# A minibinder for an HPt domain from Omnitrophota

A histidine on a helical surface is the signature of an HPt domain, a module that typically passes phosphoryl groups between signalling proteins. The target here is an HPt domain-containing protein from unclassified Candidatus Omnitrophota, and the sequence shown may be just one domain of it. All structures and binding effects described here come from computation, and none should be taken as an experimental result.

Target: MSNDIIDLKEVLERVQDDQELFFELLEIFQEDYAEKRKLLDGLVAQKDFEQLRNIAHSLKGASSNISAKKIYAYFAQLEKVSEEKEGGQIPAILANIDEQYAALQNTIEKLKKELKKF

Starting binder: MKKRLRITYNGEEYEIDEVEVFEDEEDEDPFTTVYIRFIRVLRSLRPRGIRIVEINKALDVLDEVLRKGKPGKVKVKLTNGEEAILEFEIEE

A model of the two together, with the target as the first chain:
């Protein structure tokens, strides 16, 4: 399994093995990300570093709640470079975020098949 | 400094203890322990199988309450067509 994408042991301990709650947290994250990701490209083009930082901070917290540590690190990186107004790094960071989110989506689908049965 | 979050759901009150409120939000994440606890409270308040439509709208209001320390209120719809009012307040 992709333990690198979600620290499953940590998040299941946090929700006290409540798998229904765990999947609800995953759905909440997916909806939040989908909504906020749409805003990022425009904000980069506008050099709106304040809003970029705010969104990055929010998504960082949301990813922590589901123990998605790799994408968390990229949101933290986005937050930091936005605070520093280092816009040149942001396109590469967003590409990494997109890659990690695709991996996260695949992991979620696998978990739905494996945990729902057991 | 730790405080309490009072949640009112259609007139019934619930509390979440040990909530951190940050007036300067740039360096800290106020959601690290409250988020899951809030979702658990919401599950206990709803009939089985009933969910809040667009729950992230309520979470955004809660995030603002935690970041600014000011009360917040949001009306949400449930999947059964009913509406609920969530009120958030930080207590000393």
């Amino acid at each position: 399994m992709s333990n690198d994408i979600i620290d499953l042991k940590e998040v299941l301990e946090r929700v006290q093995d409540d798998q229904e709650l765990f999947f609800e947290l995953l759905e909440i994250f997916q909806e939040d990300y989908a909504e906020k990701r749409k805003l990022l490209d425009g904000l980069v083009a506008q050099k709106d570093f304040e809003q970029l930082r705010n969104i990055a901070h929010s998504l960082k917290g949301a990813s922590s709640n589901i123990s998605a540590k790799k994408i968390y690190a990229y949101f933290a990186q986005l937050e930091k470079v936005s605070e520093e107004k280092e816009g040149g790094q942001i396109p590469a960071i967003l590409a990494n975020i997109d890659e990690q989110y695709a991996a996260l989506q695949n992991t979620i689908e696998k978990l739905k098949k494996e945990l729902k049965k057991f | 400094m730790k405080k309490r979050l009072r949640i009112t759901y259609n007139g019934e009150e619930y509390e979440i203890d040990e909530v951190e409120v940050f007036e300067d939000e740039e360096d800290e994440d106020p959601f690290t322990t409250v988020y899951i606890r809030f979702i658990r409270v919401l599950r206990s308040l709803r009939p089985r199988g009933i969910r809040i439509v667009e729950i992230n709208k309520a979470l955004d209001v809660l995030d603002e309450v935690l970041r600014k320390g000011k009360p917040g209120k949001v009306k949400v719809k449930l999947t059964n067509g009913e509406e609920a009012i969530l009120e958030f307040e930080i207590e000393e």

The 92-residue binder approaches mainly through two helices. Helix 1 lies over the target's hydrophobic V15, L21, L25 and I28, near the acidic D18, E20 and E24. Helix 2 runs from the target's I28 toward D32, K36 and H57. Each variant is made from, and compared with, the best design so far, called the template.

## The rim of the interface

V53→S is predicted to improve binding. In helix 2 of the binder, valine has no lasting contact with the target, and serine only grazes the target's E31. Larger changes occur in a binder loop, where D27 and E28 gain salt bridges to the target's K69 and R14, although E28 also nears the like-charged target E10. Binder I39 leaves target L21, and binder R67 loses its hydrogen bond to target H57. The benefit may be indirect, and this variant becomes the template.

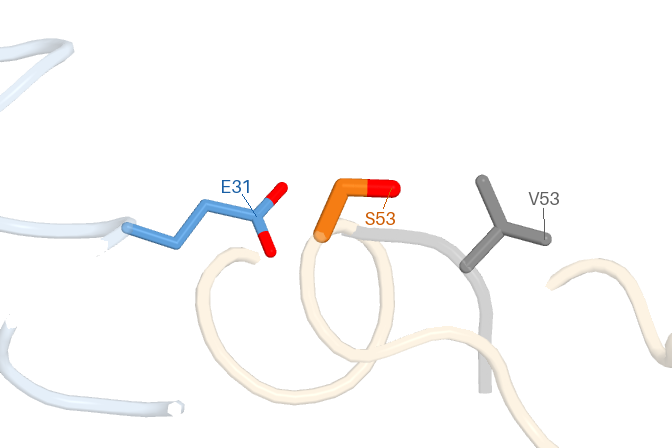
V53→S near target E31, with the old binder overlaid on the new pose, the old side chain gray, the new one orange and target residues blue. Dashes in these pictures mark polar contacts in a single prediction; a bond that most other predictions lack is treated as absent in the text.

E26→D is expected to hurt. The glutamate, in that same loop, brushes the target's Y72, while the shorter aspartate makes no steady contact. Binder R40 gains a salt bridge to target D18, but the loop's bridges to target K69 and R14 disappear, perhaps because the loop settles differently.

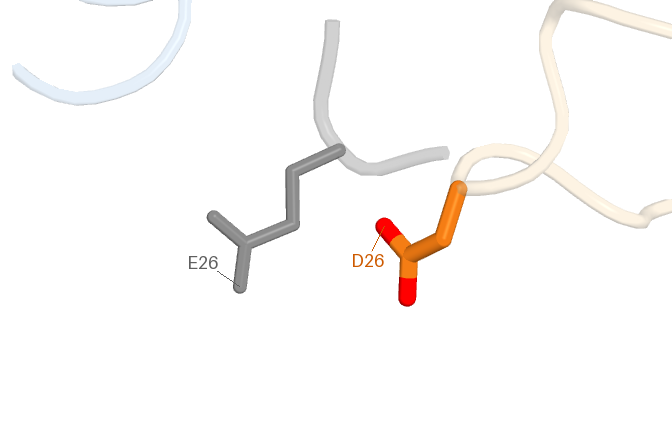
E26→D, with the old binder overlaid on the new pose and no target residue close enough to draw.

E91→L comes out behind in the prediction. Neither residue holds a contact with the target from this position in binder strand 4. Binder T32 and I39 gain packing against target N65 and L21, while the loop's salt bridges again vanish. The contacts do not explain how this mutation acts.

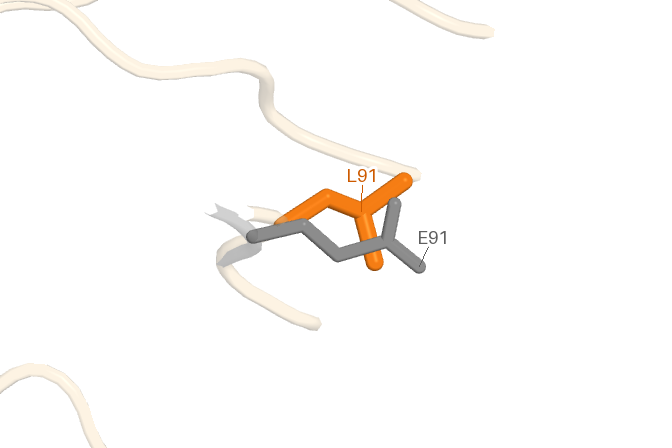
E91→L, with the old binder overlaid on the new pose and no target residue within drawing range.

T32→S is predicted to be harmful. In binder helix 1, threonine rests against the target's R14 and hydrogen-bonds to its S64. Serine keeps neither contact and only skims target N65, and the loop's salt bridges are lost too. Threonine's extra methyl group may both supply packing and orient the hydroxyl. The template still carries only V53→S.

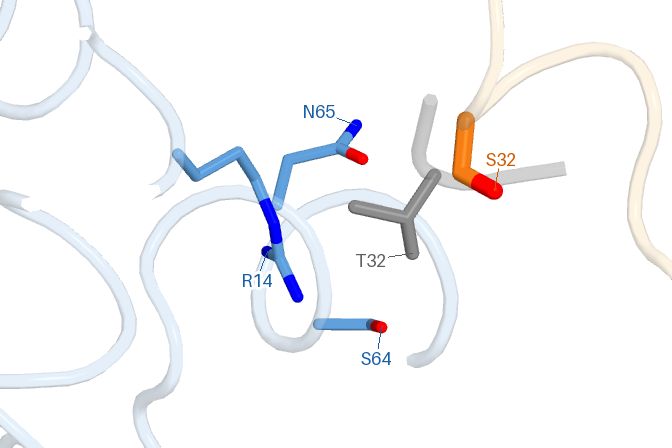
T32→S with target R14, S64 and N65.

## The arginines of helix 1

R43→V is predicted to impair binding severely. The binder's arginine forms salt bridges with the target's D18 and E20 and lies against L21. With valine, the model finds no reliable placement for the binder. Arginine offers a long aliphatic stem and a charged tip, which plausibly suits a place where hydrophobic and acidic surfaces meet.

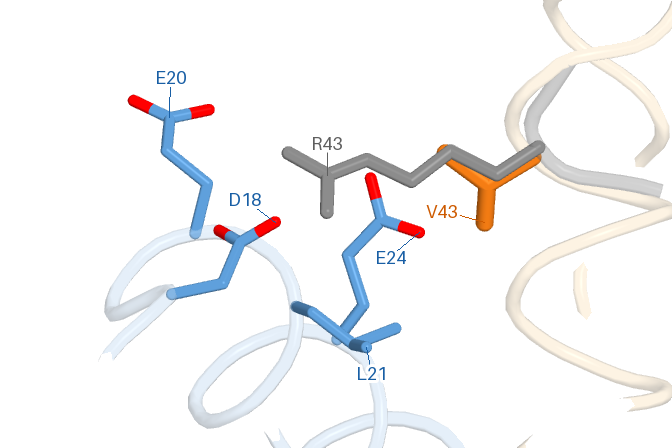
R43→V with target D18, E20, L21 and E24.

R40→G also falls far behind in the prediction. One helical turn from binder R43, this arginine hydrogen-bonds to the backbone of target V15 and leans on target L21. Glycine can supply neither contact and tends to weaken helices, and the variant has no dependable pose. Both arginines stay in the template.

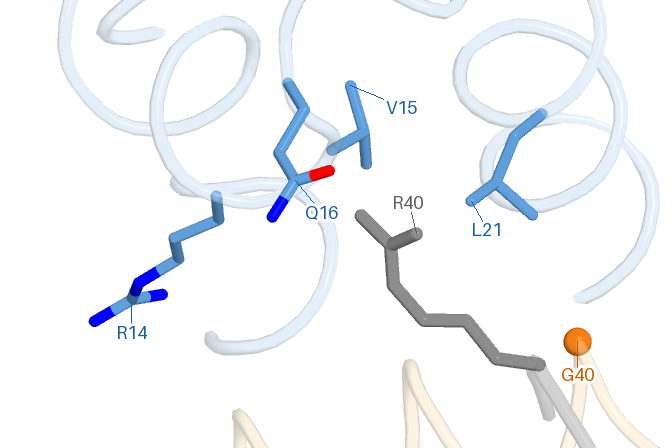
R40→G with target R14, V15, Q16 and L21.

## Along the acidic edge

E28→Q + I52→Y + N56→A is expected to help. In the binder loop, glutamine removes the charge near target E10, but gives up the salt bridge to target R14 and the backbone hydrogen bond to target Y72, which it now just brushes. In helix 2, tyrosine keeps isoleucine's contacts with target E27, I28 and E31 and extends to E24. Alanine stays against target D32 but loses asparagine's hydrogen bond to the backbone of target I28.

Elsewhere, binder I36 gains contact with target V15, binder R40 pairs with target D18, and the backbone of binder S53 bonds to target E31. Binder D27 and D29 lose their contacts with target K69, G61 and S64. Tyrosine's broad ring may suit the glutamate stems, but no mutation can be credited alone. All three enter the template.

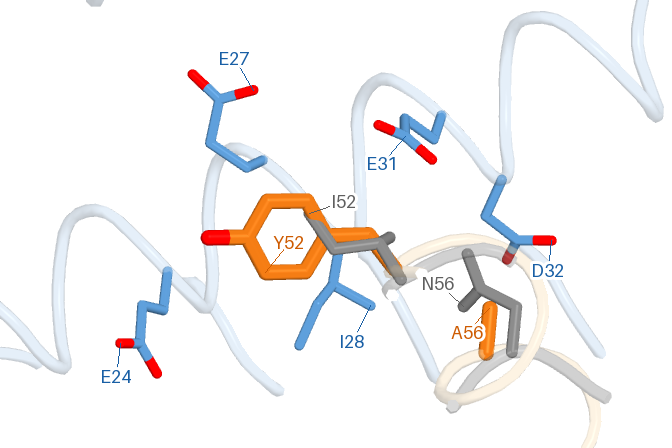
I52→Y and N56→A with target E24, E27, I28, E31 and D32.

R43→F + Y52→F + A56→L is expected to hurt badly. The binder gives up arginine's salt bridges to target D18, E20 and E24, loses tyrosine's hydroxyl among the target's glutamates, and gains bulk beside target D32. No trustworthy pose emerges. Losing R43 could suffice, given the valine variant, so the other mutations cannot be judged.

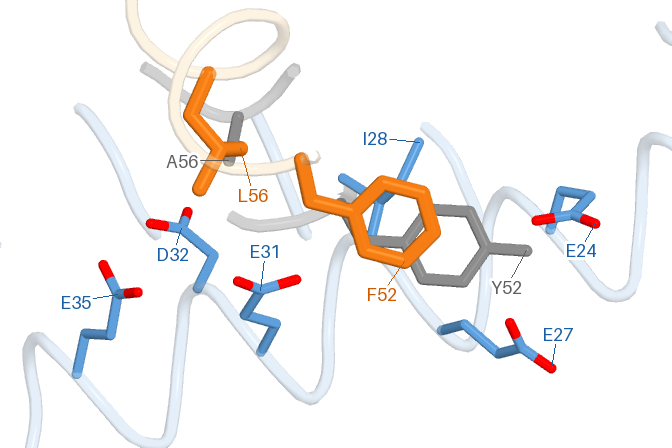
Y52→F and A56→L with target E24, E27, I28, E31, D32 and E35.

R40→F is predicted to be very harmful. Arginine's contacts with target V15, D18 and L21 disappear, and phenylalanine finds no steady partner. The binder shifts: its D29 and F31 meet target R14, while its T32 and I36 lose their packing there. Since glycine also fares poorly, this position seems to need arginine's polar reach, which bulk cannot replace.

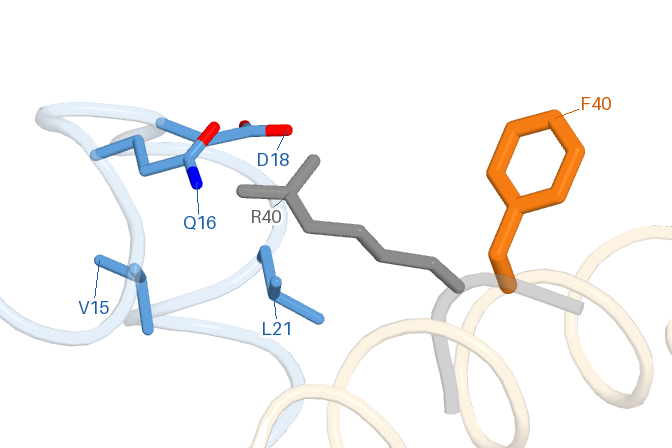
R40→F with target V15, Q16, D18 and L21.

## The hydrophobic patch

I39→V comes out ahead in the prediction. In binder helix 1, isoleucine touches the target's L21 and I28, and valine keeps both while adding L25. A slightly smaller branched side chain may let the helix seat more snugly. In the binder loop, D27 regains its salt bridge to target K69 and Q28 hydrogen-bonds to target R14, though binder I36 loses contact with target V15. Valine joins the template.

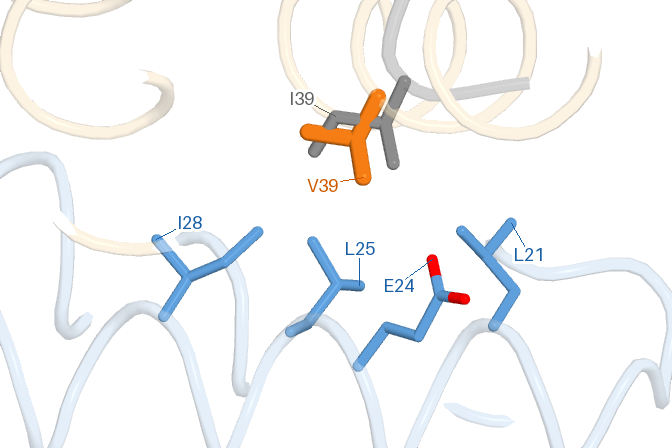
I39→V with target L21, E24, L25 and I28.

I55→Y is predicted to impair binding strongly. Both residues rest on the target's I28 from binder helix 2, so the larger ring gains no new partner. Meanwhile, binder D27 and Q28 lose their links to target K69 and R14. The ring may disturb the binder's seating, although the local contacts do not account for so large an effect.

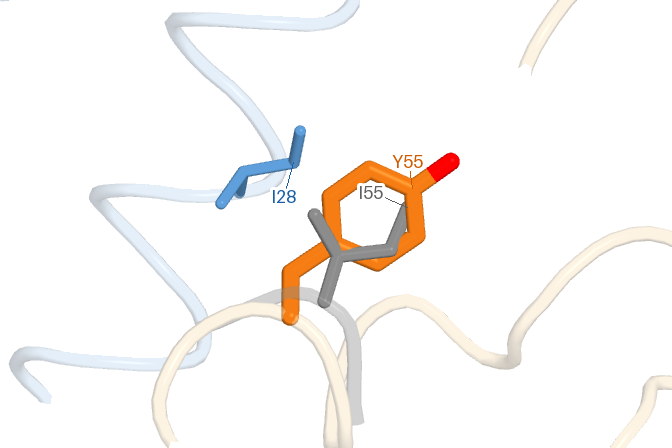
I55→Y with target I28.

V39→L + R40→L + D60→A lands far behind in the prediction. The mutations reshape the binder's contact with target L21, L25 and I28, remove the arginine that holds target V15 and D18, and delete an aspartate that pairs with target K36 and hydrogen-bonds to target S58. The binder cannot be placed with confidence. Earlier variants make the loss of R40 a likely contributor, leaving the other effects unresolved.

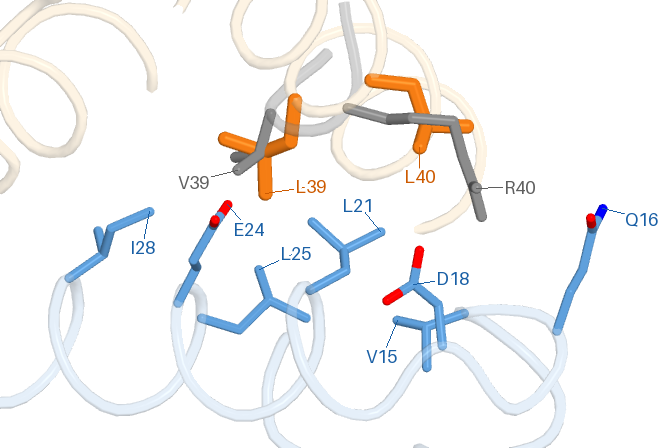
V39→L and R40→L with target V15, Q16, D18, L21, E24, L25 and I28.

D29→E + I36→T + Y52→L is expected to do substantial harm. In the template, binder D29 lies on target G61 and bonds through its backbone to target S64. Binder I36 covers target R14 and L25, and binder Y52 spans target E27, I28 and E31. Altering all three leaves no convincing pose, and their shares cannot be separated.

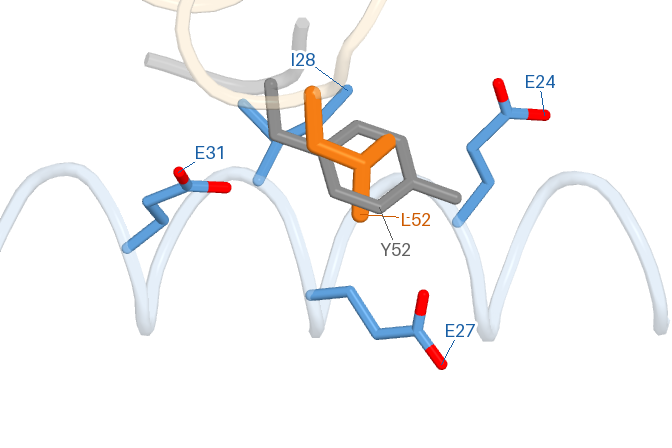
Y52→L with target E24, E27, I28 and E31.

I36→N is predicted to be highly harmful. The binder's isoleucine fits against target R14 and L25, whereas the asparagine variant has no reliable docking position. A polar amide is probably a poor partner for this largely nonpolar surface, which suggests that threonine here may also have burdened the preceding variant.

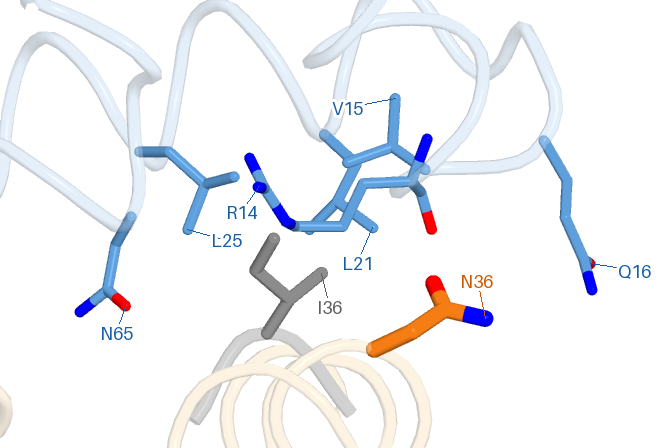
I36→N with target R14, V15, Q16, L21, L25 and N65.

V39→A is expected to hurt greatly. The binder's valine reaches target L21, L25 and I28, but with alanine the pose becomes uncertain. A lone methyl group probably leaves the patch underfilled. Shrinking isoleucine to valine helps in the model, yet the trend does not extend to alanine, and the template keeps V39.

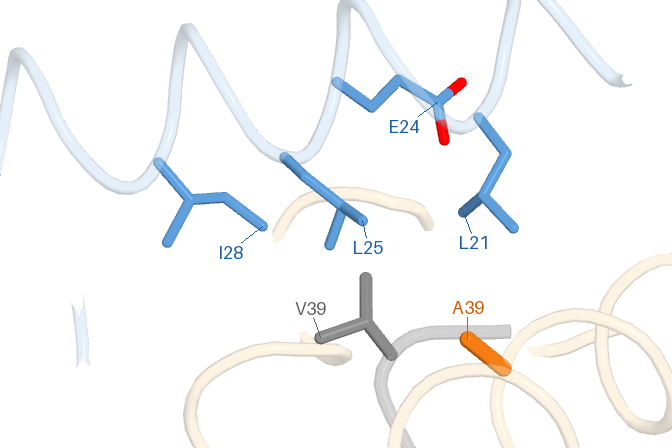
V39→A with target L21, E24, L25 and I28.

## The binder's first strand

T8→I is predicted to be harmless, with no clear gain. Neither residue engages the target from strand 1. The backbone of binder E25 picks up a hydrogen bond to target Y72 without an evident benefit, and the mutation is not kept.

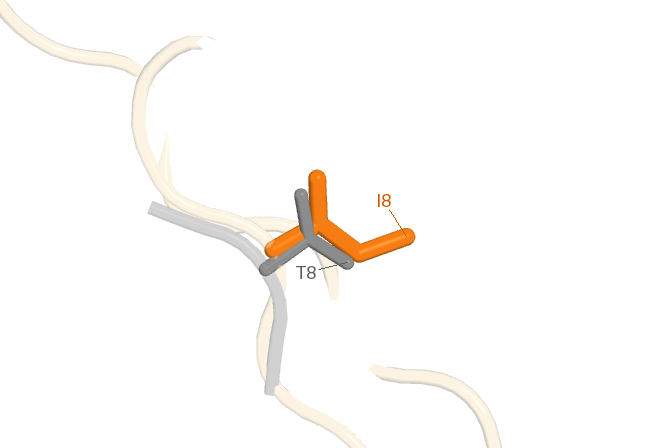
T8→I, with no target residue near enough to draw.

## The whole interface

The best design carries E28→Q + I39→V + I52→Y + V53→S + N56→A. It comes out far ahead of the starting binder in the prediction, and its interface is modelled with confidence.

Final binder: MKKRLRITYNGEEYEIDEVEVFEDEEDQDPFTTVYIRFVRVLRSLRPRGIRYSEIAKALDVLDEVLRKGKPGKVKVKLTNGEEAILEFEIEE

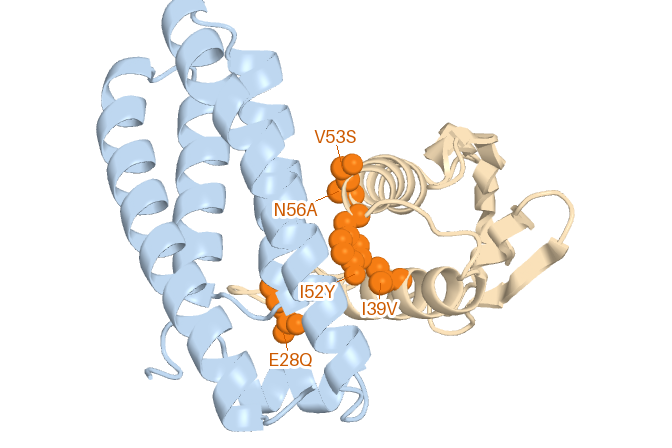
The final complex, with the target pale blue, the binder pale orange and side chains that differ from the start shown as orange spheres.

The predictions favor branched, closely sized hydrophobic residues over the target's L21, L25 and I28: isoleucine at binder positions 36 and 55, and valine at 39. Beside them, they favor arginines at binder 40 and 43, which lie on target L21 and reach D18. Threonine is preferred to serine at binder 32, against target R14 and S64.

On the flanks, the models favor serine at binder 53 and, as a group, Q28, Y52 and A56. Binder D27 pairs with target K69, binder D60 with target K36, and binder D63 and R67 hydrogen-bond to target H57, though none of these positions is tested alone. The predictions argue against replacing either helix 1 arginine with a nonpolar residue, making binder 36 polar, shrinking 39 to alanine or enlarging 55 to tyrosine.